Engineer: The target is a DUF5069 domain-containing protein from Nitrospinota: MTEFYMDLTRAYPRSPKIKMAGLVQLARMIDKARAYKENQIADYIYPCPLDKIILNFLRIDSDVFANKAMECKDEEIREWAKDILKNKRDEEFEFINNQILERSPDSEDRLKYFYETRDRIDPTRTDINTWVDLLDLEEGRLPPN

The starting design is a 63-residue minibinder: VRRRRESEEEFDEEEREAIREAREILARSRRDSPRRRFLAYALESGFSELEALLQWYRYIRER

What does the site look like?

Analyst: The target offers a loop carrying Ala42, Asp43, Tyr44 and Ile45, a helical stretch from Arg110 to Ile121, and further helical residues including Trp131 and Glu138. All structures and binding outcomes here are computed predictions, not measurements. The starting design has no reliable pose.

Engineer: Is the binder mutant Ile60Val+Arg63Leu an improvement or a regression?

Analyst: Neither; predicted binding is on par with the start. Shortening a helix 3 side chain and making the terminal residue hydrophobic leaves the pose unresolved. The start remains the working design.

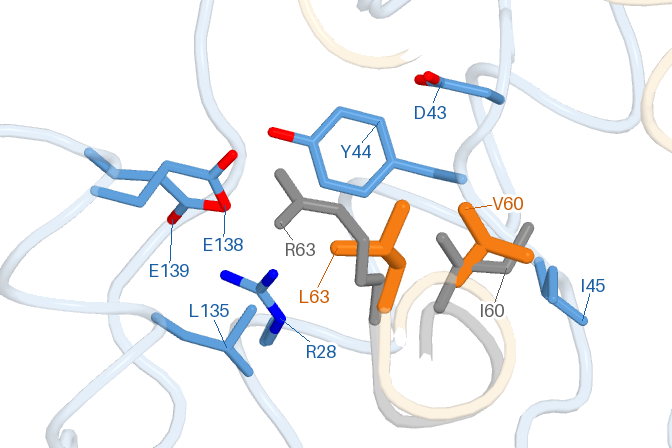
Ile60Val+Arg63Leu near target Arg28, Asp43 and Ile45, with old side chains gray, new ones orange and target residues blue. The close-ups each come from a single predicted structure, whose polar contacts are dashed; some don't hold up in repeat predictions, and the text doesn't count them.

Engineer: Sort Glu62Gln+Arg63Gly: stronger binder, weaker binder or no change?

Analyst: A far stronger binder, as modelled, now with a defined pose. Gln62 hydrogen-bonds to target Arg103 and Trp131 and rests against that tryptophan, while the Gly63 backbone hydrogen-bonds to target Arg28 and Lys32. Removing an arginine plausibly suits this positive patch, though neither mutation is tested alone. This becomes the working design.

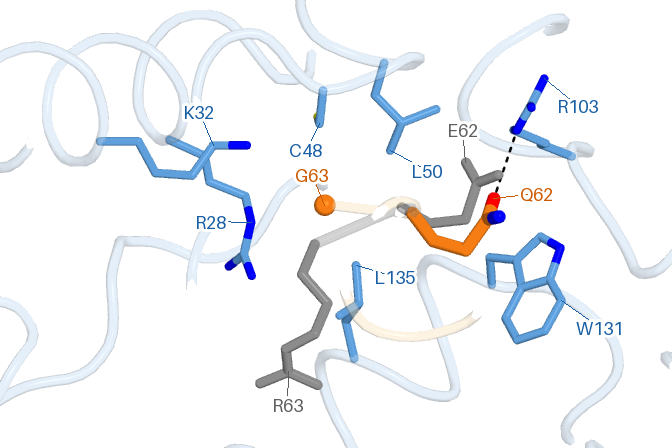
Glu62Gln+Arg63Gly with target Arg28, Lys32, Arg103 and Trp131.

Engineer: Is Tyr41Arg favourable for binding?

Analyst: No, it is predicted to be unfavourable. Tyr41 in helix 2 lies against target Arg120. Arginine keeps that contact but brings like charges together, a likely cost. Elsewhere, binder Phe38 and Tyr59 stop packing against target Glu138.

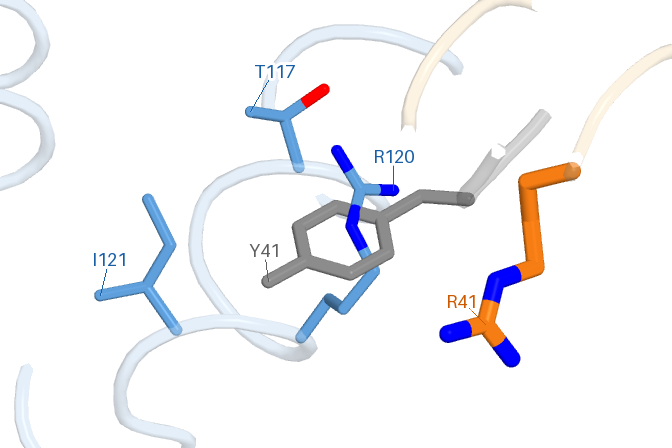
Tyr41Arg beside target Thr117, Arg120 and Ile121.

Engineer: Should Arg3Tyr+Ile25Ser+Arg28Ala+Phe47Leu keep, gain or lose binding?

Analyst: It is expected to lose a great deal, and its placement becomes uncertain. In the working design, Arg3 forms a salt bridge with target Glu116, Ile25 covers target Asp43 and Ile45, binder Arg28 hydrogen-bonds to that loop's backbone, and Phe47 meets target Tyr113. With all four changed, the blame cannot be assigned.

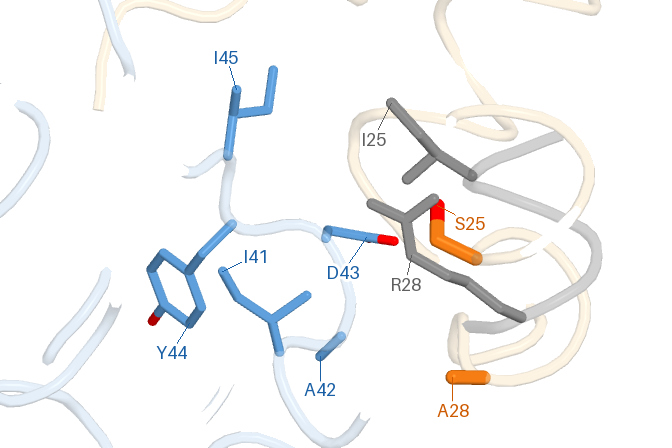
Ile25Ser and Arg28Ala along the target loop from Ile41 to Ile45.

Engineer: Is Arg2Pro+Trp56Ala a downgrade?

Analyst: Yes, a large predicted downgrade, with no dependable pose. Arg2 only grazes target Asp109, whereas Trp56 in helix 3 rests on target Asp43. Losing the large ring may matter, but the proline could contribute too.

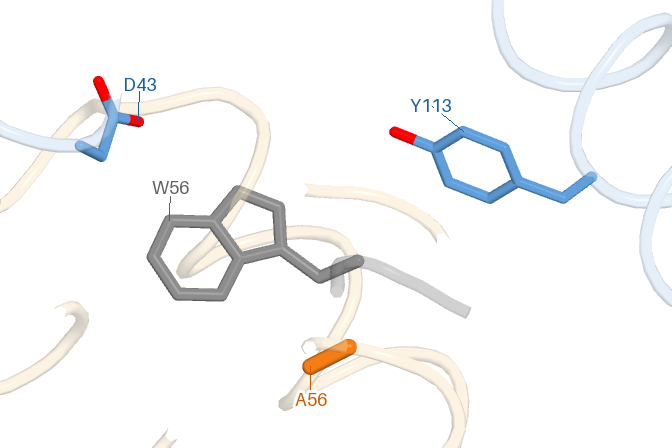
Trp56Ala with target Asp43 and Tyr113.

Engineer: Give a verdict on Arg35Ile+Arg37Val: tighter, looser or the same?

Analyst: Far looser in the prediction, with no settled pose. These helix 2 arginines hydrogen-bond to the target backbone, Arg35 at Asp43 and Arg37 at Glu138. Neither branched hydrophobic side chain can make such a bond.

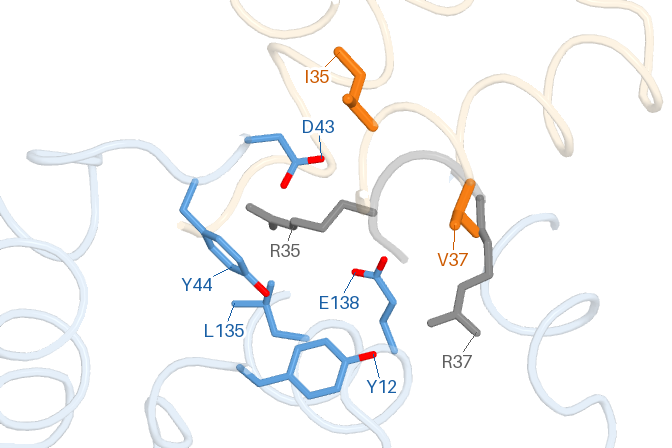
Arg35Ile+Arg37Val laid onto the earlier pose, near target Asp43, Tyr44 and Glu138.

Engineer: Is Arg35Met alone an improvement or a regression?

Analyst: A large predicted regression; this mutation by itself leaves the pose unresolved. Besides its hydrogen bond, Arg35 packs against target Asp43 and Tyr44. Methionine is also long and flexible, so arginine's charged, hydrogen-bonding tip seems to be what counts, despite target Arg28 nearby.

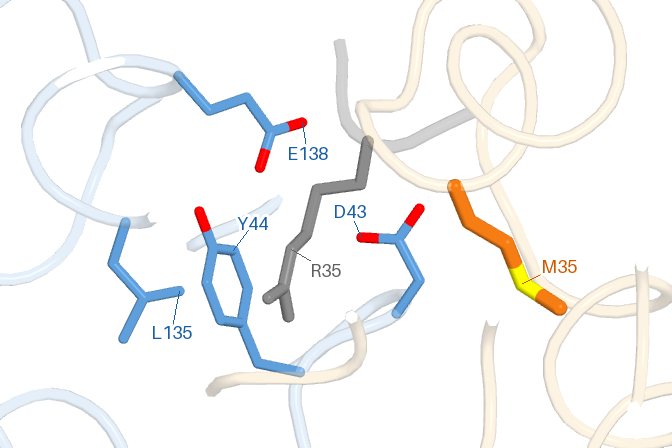
Arg35Met laid onto the earlier pose, beside target Asp43 and Tyr44.

Engineer: Where does Phe38His+Tyr41His+Ser45Trp+Gln62Leu fall: stronger, weaker or unchanged?

Analyst: Weaker, as computed. His38 lacks phenylalanine's contacts with target Tyr113 and Leu134. Leu62 touches target Arg103 and Trp131 but loses glutamine's hydrogen bonds to them. His41 hydrogen-bonds to target Arg120, as Ser45 does in the working design, and Trp45 adds packing on that target helix, apparently without making up the difference.

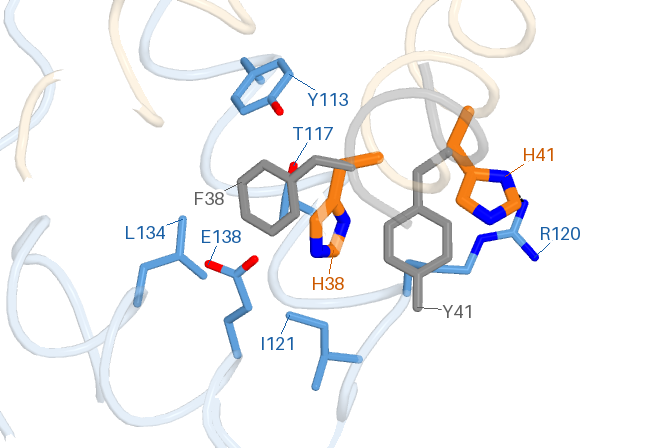
Phe38His and Tyr41His with target Tyr113, Thr117, Arg120 and Leu134.

Engineer: Is Ser7Asn+Gln55Glu+Arg58Tyr+Ile60Leu a favourable change?

Analyst: Yes, predicted binding improves, and this becomes the working design. Arg58 puts a positive charge beside target Arg110; tyrosine removes it, packs against target Asp106, Arg110 and Trp131, and hydrogen-bonds to the aspartate. Glu55 forms a salt bridge with target Arg110, Leu60 reaches target Asp43 as well as Ile45, and position 7 has no lasting contact. Better charge matching is plausible, but the credit belongs to the set.

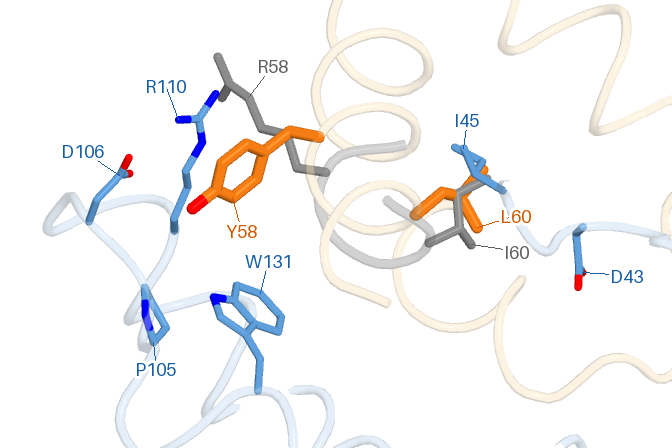
Arg58Tyr and Ile60Leu with target Asp43, Ile45, Asp106, Arg110 and Trp131.

Engineer: On this background, should Tyr41Arg keep, gain or lose binding?

Analyst: It is expected to keep it, and is not carried forward. Either side chain lies against target Glu116, Thr117 and Arg120. The like-charge pairing recurs, but the broader contact, including an acidic neighbour, may offset it here. A mutation's cost can depend on its background.

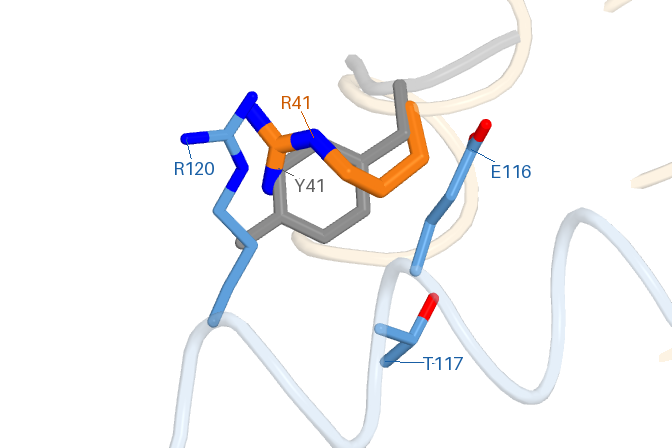
Tyr41Arg beside target Glu116, Thr117 and Arg120.

Engineer: Does Arg37Gln+Glu44Arg+Trp56Ala+Arg61Glu count as a downgrade?

Analyst: Yes, a predicted downgrade. Position 37 trades packing on target Ile121 for a hydrogen bond to target Arg120, and position 44 switches its salt bridge from that arginine to target Glu116. Ala56 no longer reaches target Asp43. Glu61 stays on target Pro49 and removes a like charge near target Lys52. Lost packing may outweigh these reasonable polar pairings.

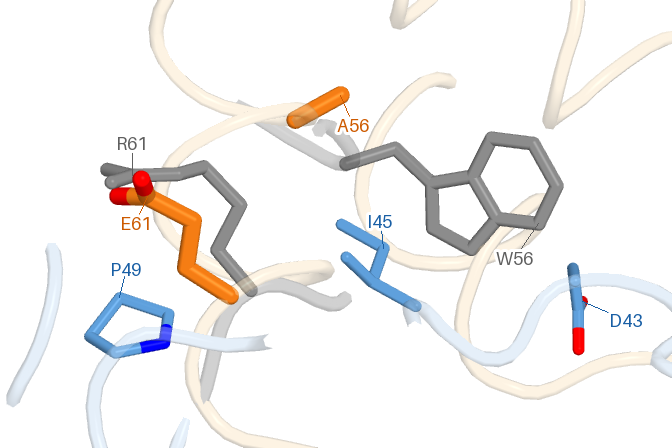
Trp56Ala and Arg61Glu with target Asp43, Ile45 and Pro49.

Engineer: Your verdict on Glu55Asp: tighter, looser or the same?

Analyst: About the same, as modelled. The shorter aspartate loses the salt bridge to target Arg110 and finds no steady replacement, suggesting that this bridge contributes little. The working design keeps Glu55.

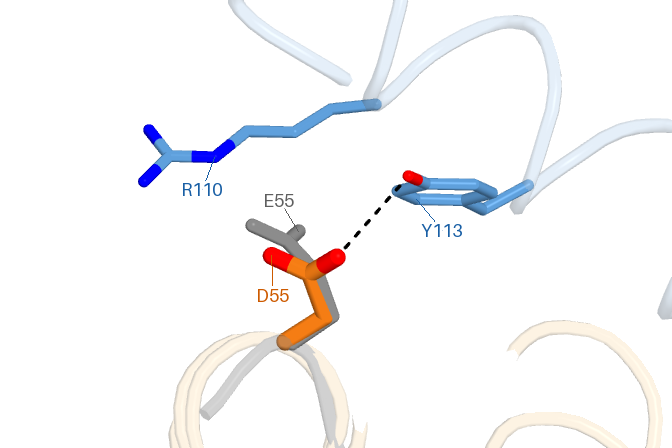
Glu55Asp with target Arg110 and Tyr113.

Engineer: Is Ile25Pro+Gln62Tyr an improvement or a regression?

Analyst: A large regression in predicted binding, and the binder shifts. Pro25 keeps contact with target Ile45 but loses Asp43, and proline may distort helix 1. Tyr62 gives up glutamine's contacts with target Arg103 and Trp131 and lies against target Tyr44. Either mutation could be responsible.

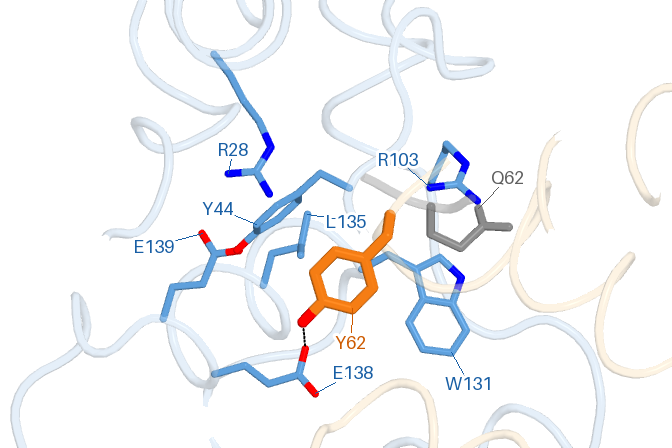
Gln62Tyr with target Tyr44, Arg103 and Trp131.

Engineer: Sort Arg35His+Arg37Trp+Ser45Tyr+Arg61Tyr: stronger, weaker or no change?

Analyst: Much weaker, by prediction. His35 hydrogen-bonds to target Asp43 but lacks arginine's salt bridge and backbone bond there. Position 37 moves from target Ile121 to Arg120, and position 45 loses target Tyr113. Tyr61 gains contacts with target Ile45, Cys48 and Lys52 without rescuing the mutant. Given Arg35Met, position 35 is a reasonable suspect.

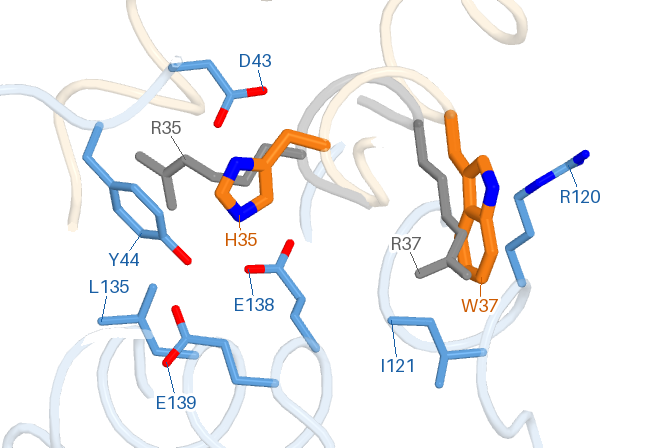
Arg35His and Arg37Trp with target Asp43, Tyr44, Arg120 and Ile121.

Engineer: Is Tyr58Met+Leu60Ala favourable?

Analyst: No, it is computed to be strongly unfavourable. Met58 retains target Arg110 but loses Asp106 and Trp131, while Ala60 scarcely reaches target Asp43 and Ile45. Binder Ser29 and Arg35 also lose polar contacts with target Asp43. Together, the smaller side chains seem to loosen helix 3 at two patches.

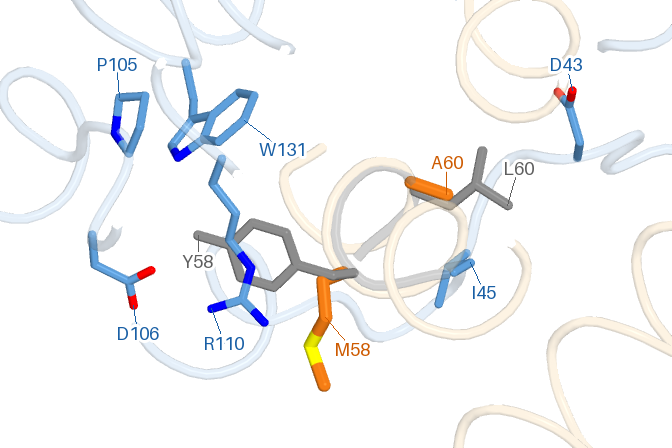
Tyr58Met+Leu60Ala with target Asp43, Ile45, Asp106, Arg110 and Trp131.

Engineer: Should Arg35Tyr+Trp56Lys keep, gain or lose binding?

Analyst: It is expected to lose heavily, and the pose changes. Both original residues sit against target Asp43, which their replacements only brush. Binder Arg28 and Ser29 lose their hydrogen bonds to the same loop. This again fits a need for Arg35, although Lys56 may share the blame.

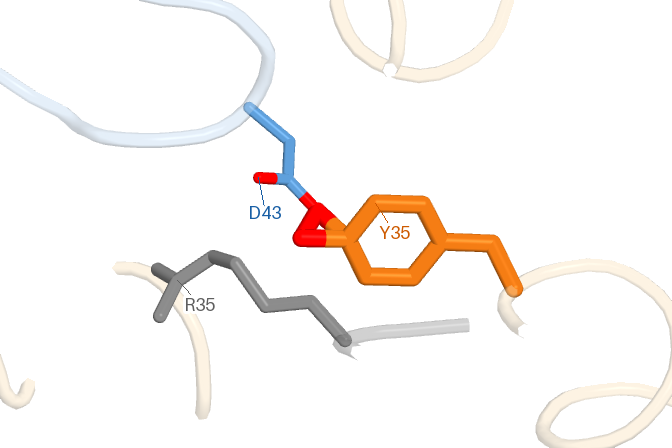
Arg35Tyr near target Asp43, with the old binder laid onto the mutant's pose.

Engineer: Is Ala42Leu in the binder a downgrade?

Analyst: No, a predicted upgrade, and it becomes the working design. Alanine in helix 2 makes no steady contact, whereas leucine reaches target Tyr113, as binder Glu55 now does too. Hydrophobic packing on that ring probably explains the gain, even though other contacts lapse, including binder Trp56 with target Asp43.

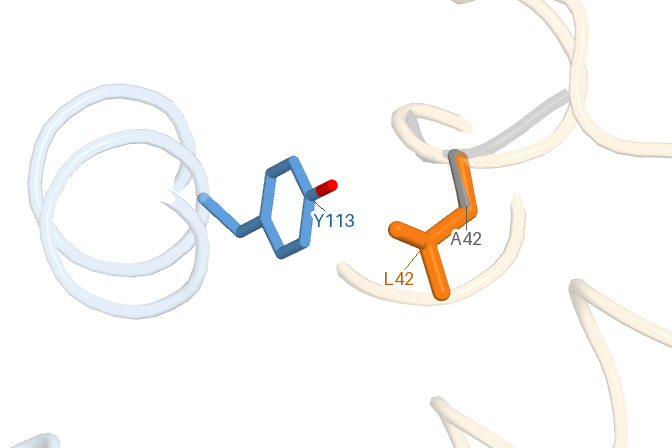
Ala42Leu beside target Tyr113.

Engineer: Give a verdict on Tyr58Ala+Tyr59Leu: tighter, looser or the same?

Analyst: Far looser, as modelled. Tyr58 lies against target Arg110 and Trp131, while alanine merely grazes the arginine. Leu59 keeps target Trp131 and adds Tyr113, but loses tyrosine's packing and hydrogen bond with target Glu138. The aromatic pair appears valuable, though their separate shares are unknown.

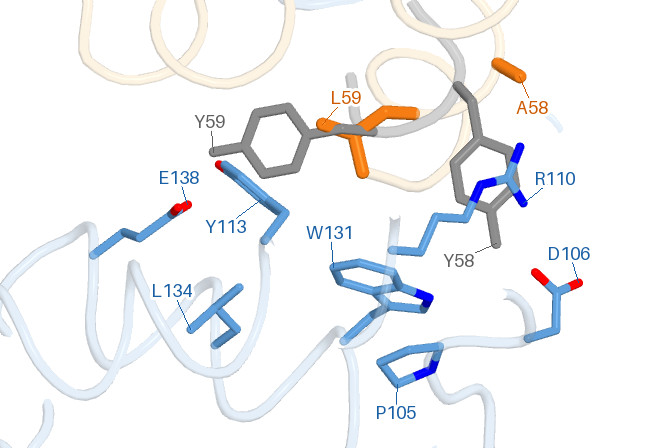
Tyr58Ala+Tyr59Leu with target Arg110, Tyr113, Trp131 and Glu138.

Engineer: Which design comes out best overall?

Analyst: The one carrying Ser7Asn+Ala42Leu+Gln55Glu+Arg58Tyr+Ile60Leu+Glu62Gln+Arg63Gly. It has a confidently modelled interface and is predicted to bind far better than the start. Its sequence is: VRRRRENEEEFDEEEREAIREAREILARSRRDSPRRRFLAYLLESGFSELEALLEWYYYLRQG

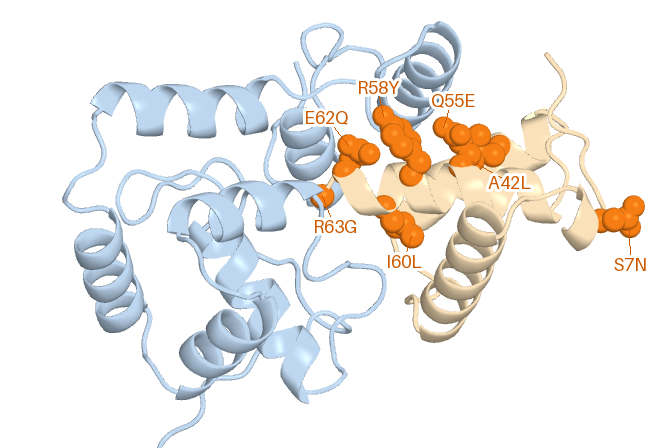
The whole final complex, with the target pale blue, the binder pale orange and side chains that differ from the start as orange spheres.

Engineer: What does this target want from a binder?

Analyst: At the target's Asp43 loop, the predictions favour arginine at binder position 35, supported by packing from binder Ile25 and hydrogen bonds from binder Arg28 and Ser29. Around target Tyr113 they favour hydrophobic cover, with binder Leu42 joining Phe38 and Phe47. Arg35 and Leu42 have the clearest evidence, since single mutations isolate them.

Combined mutations point to tyrosines at binder positions 58 and 59 against target Trp131, and a sizeable aliphatic residue at 60 near target Ile45. They also favour a glutamine and glycine ending at 62 and 63, hydrogen-bonding to target Arg103, Arg28 and Lys32. Binder position 55 accepts either acidic residue.

The predictions argue against replacing binder Arg35, shrinking the packing side chains of helix 3 together, or giving up the hydrogen bonding of binder Gln62. Positive charge beside the target's arginines needs judging case by case: binder Arg35 has an acidic partner and is favoured, while arginine at binder position 41 is neutral at best.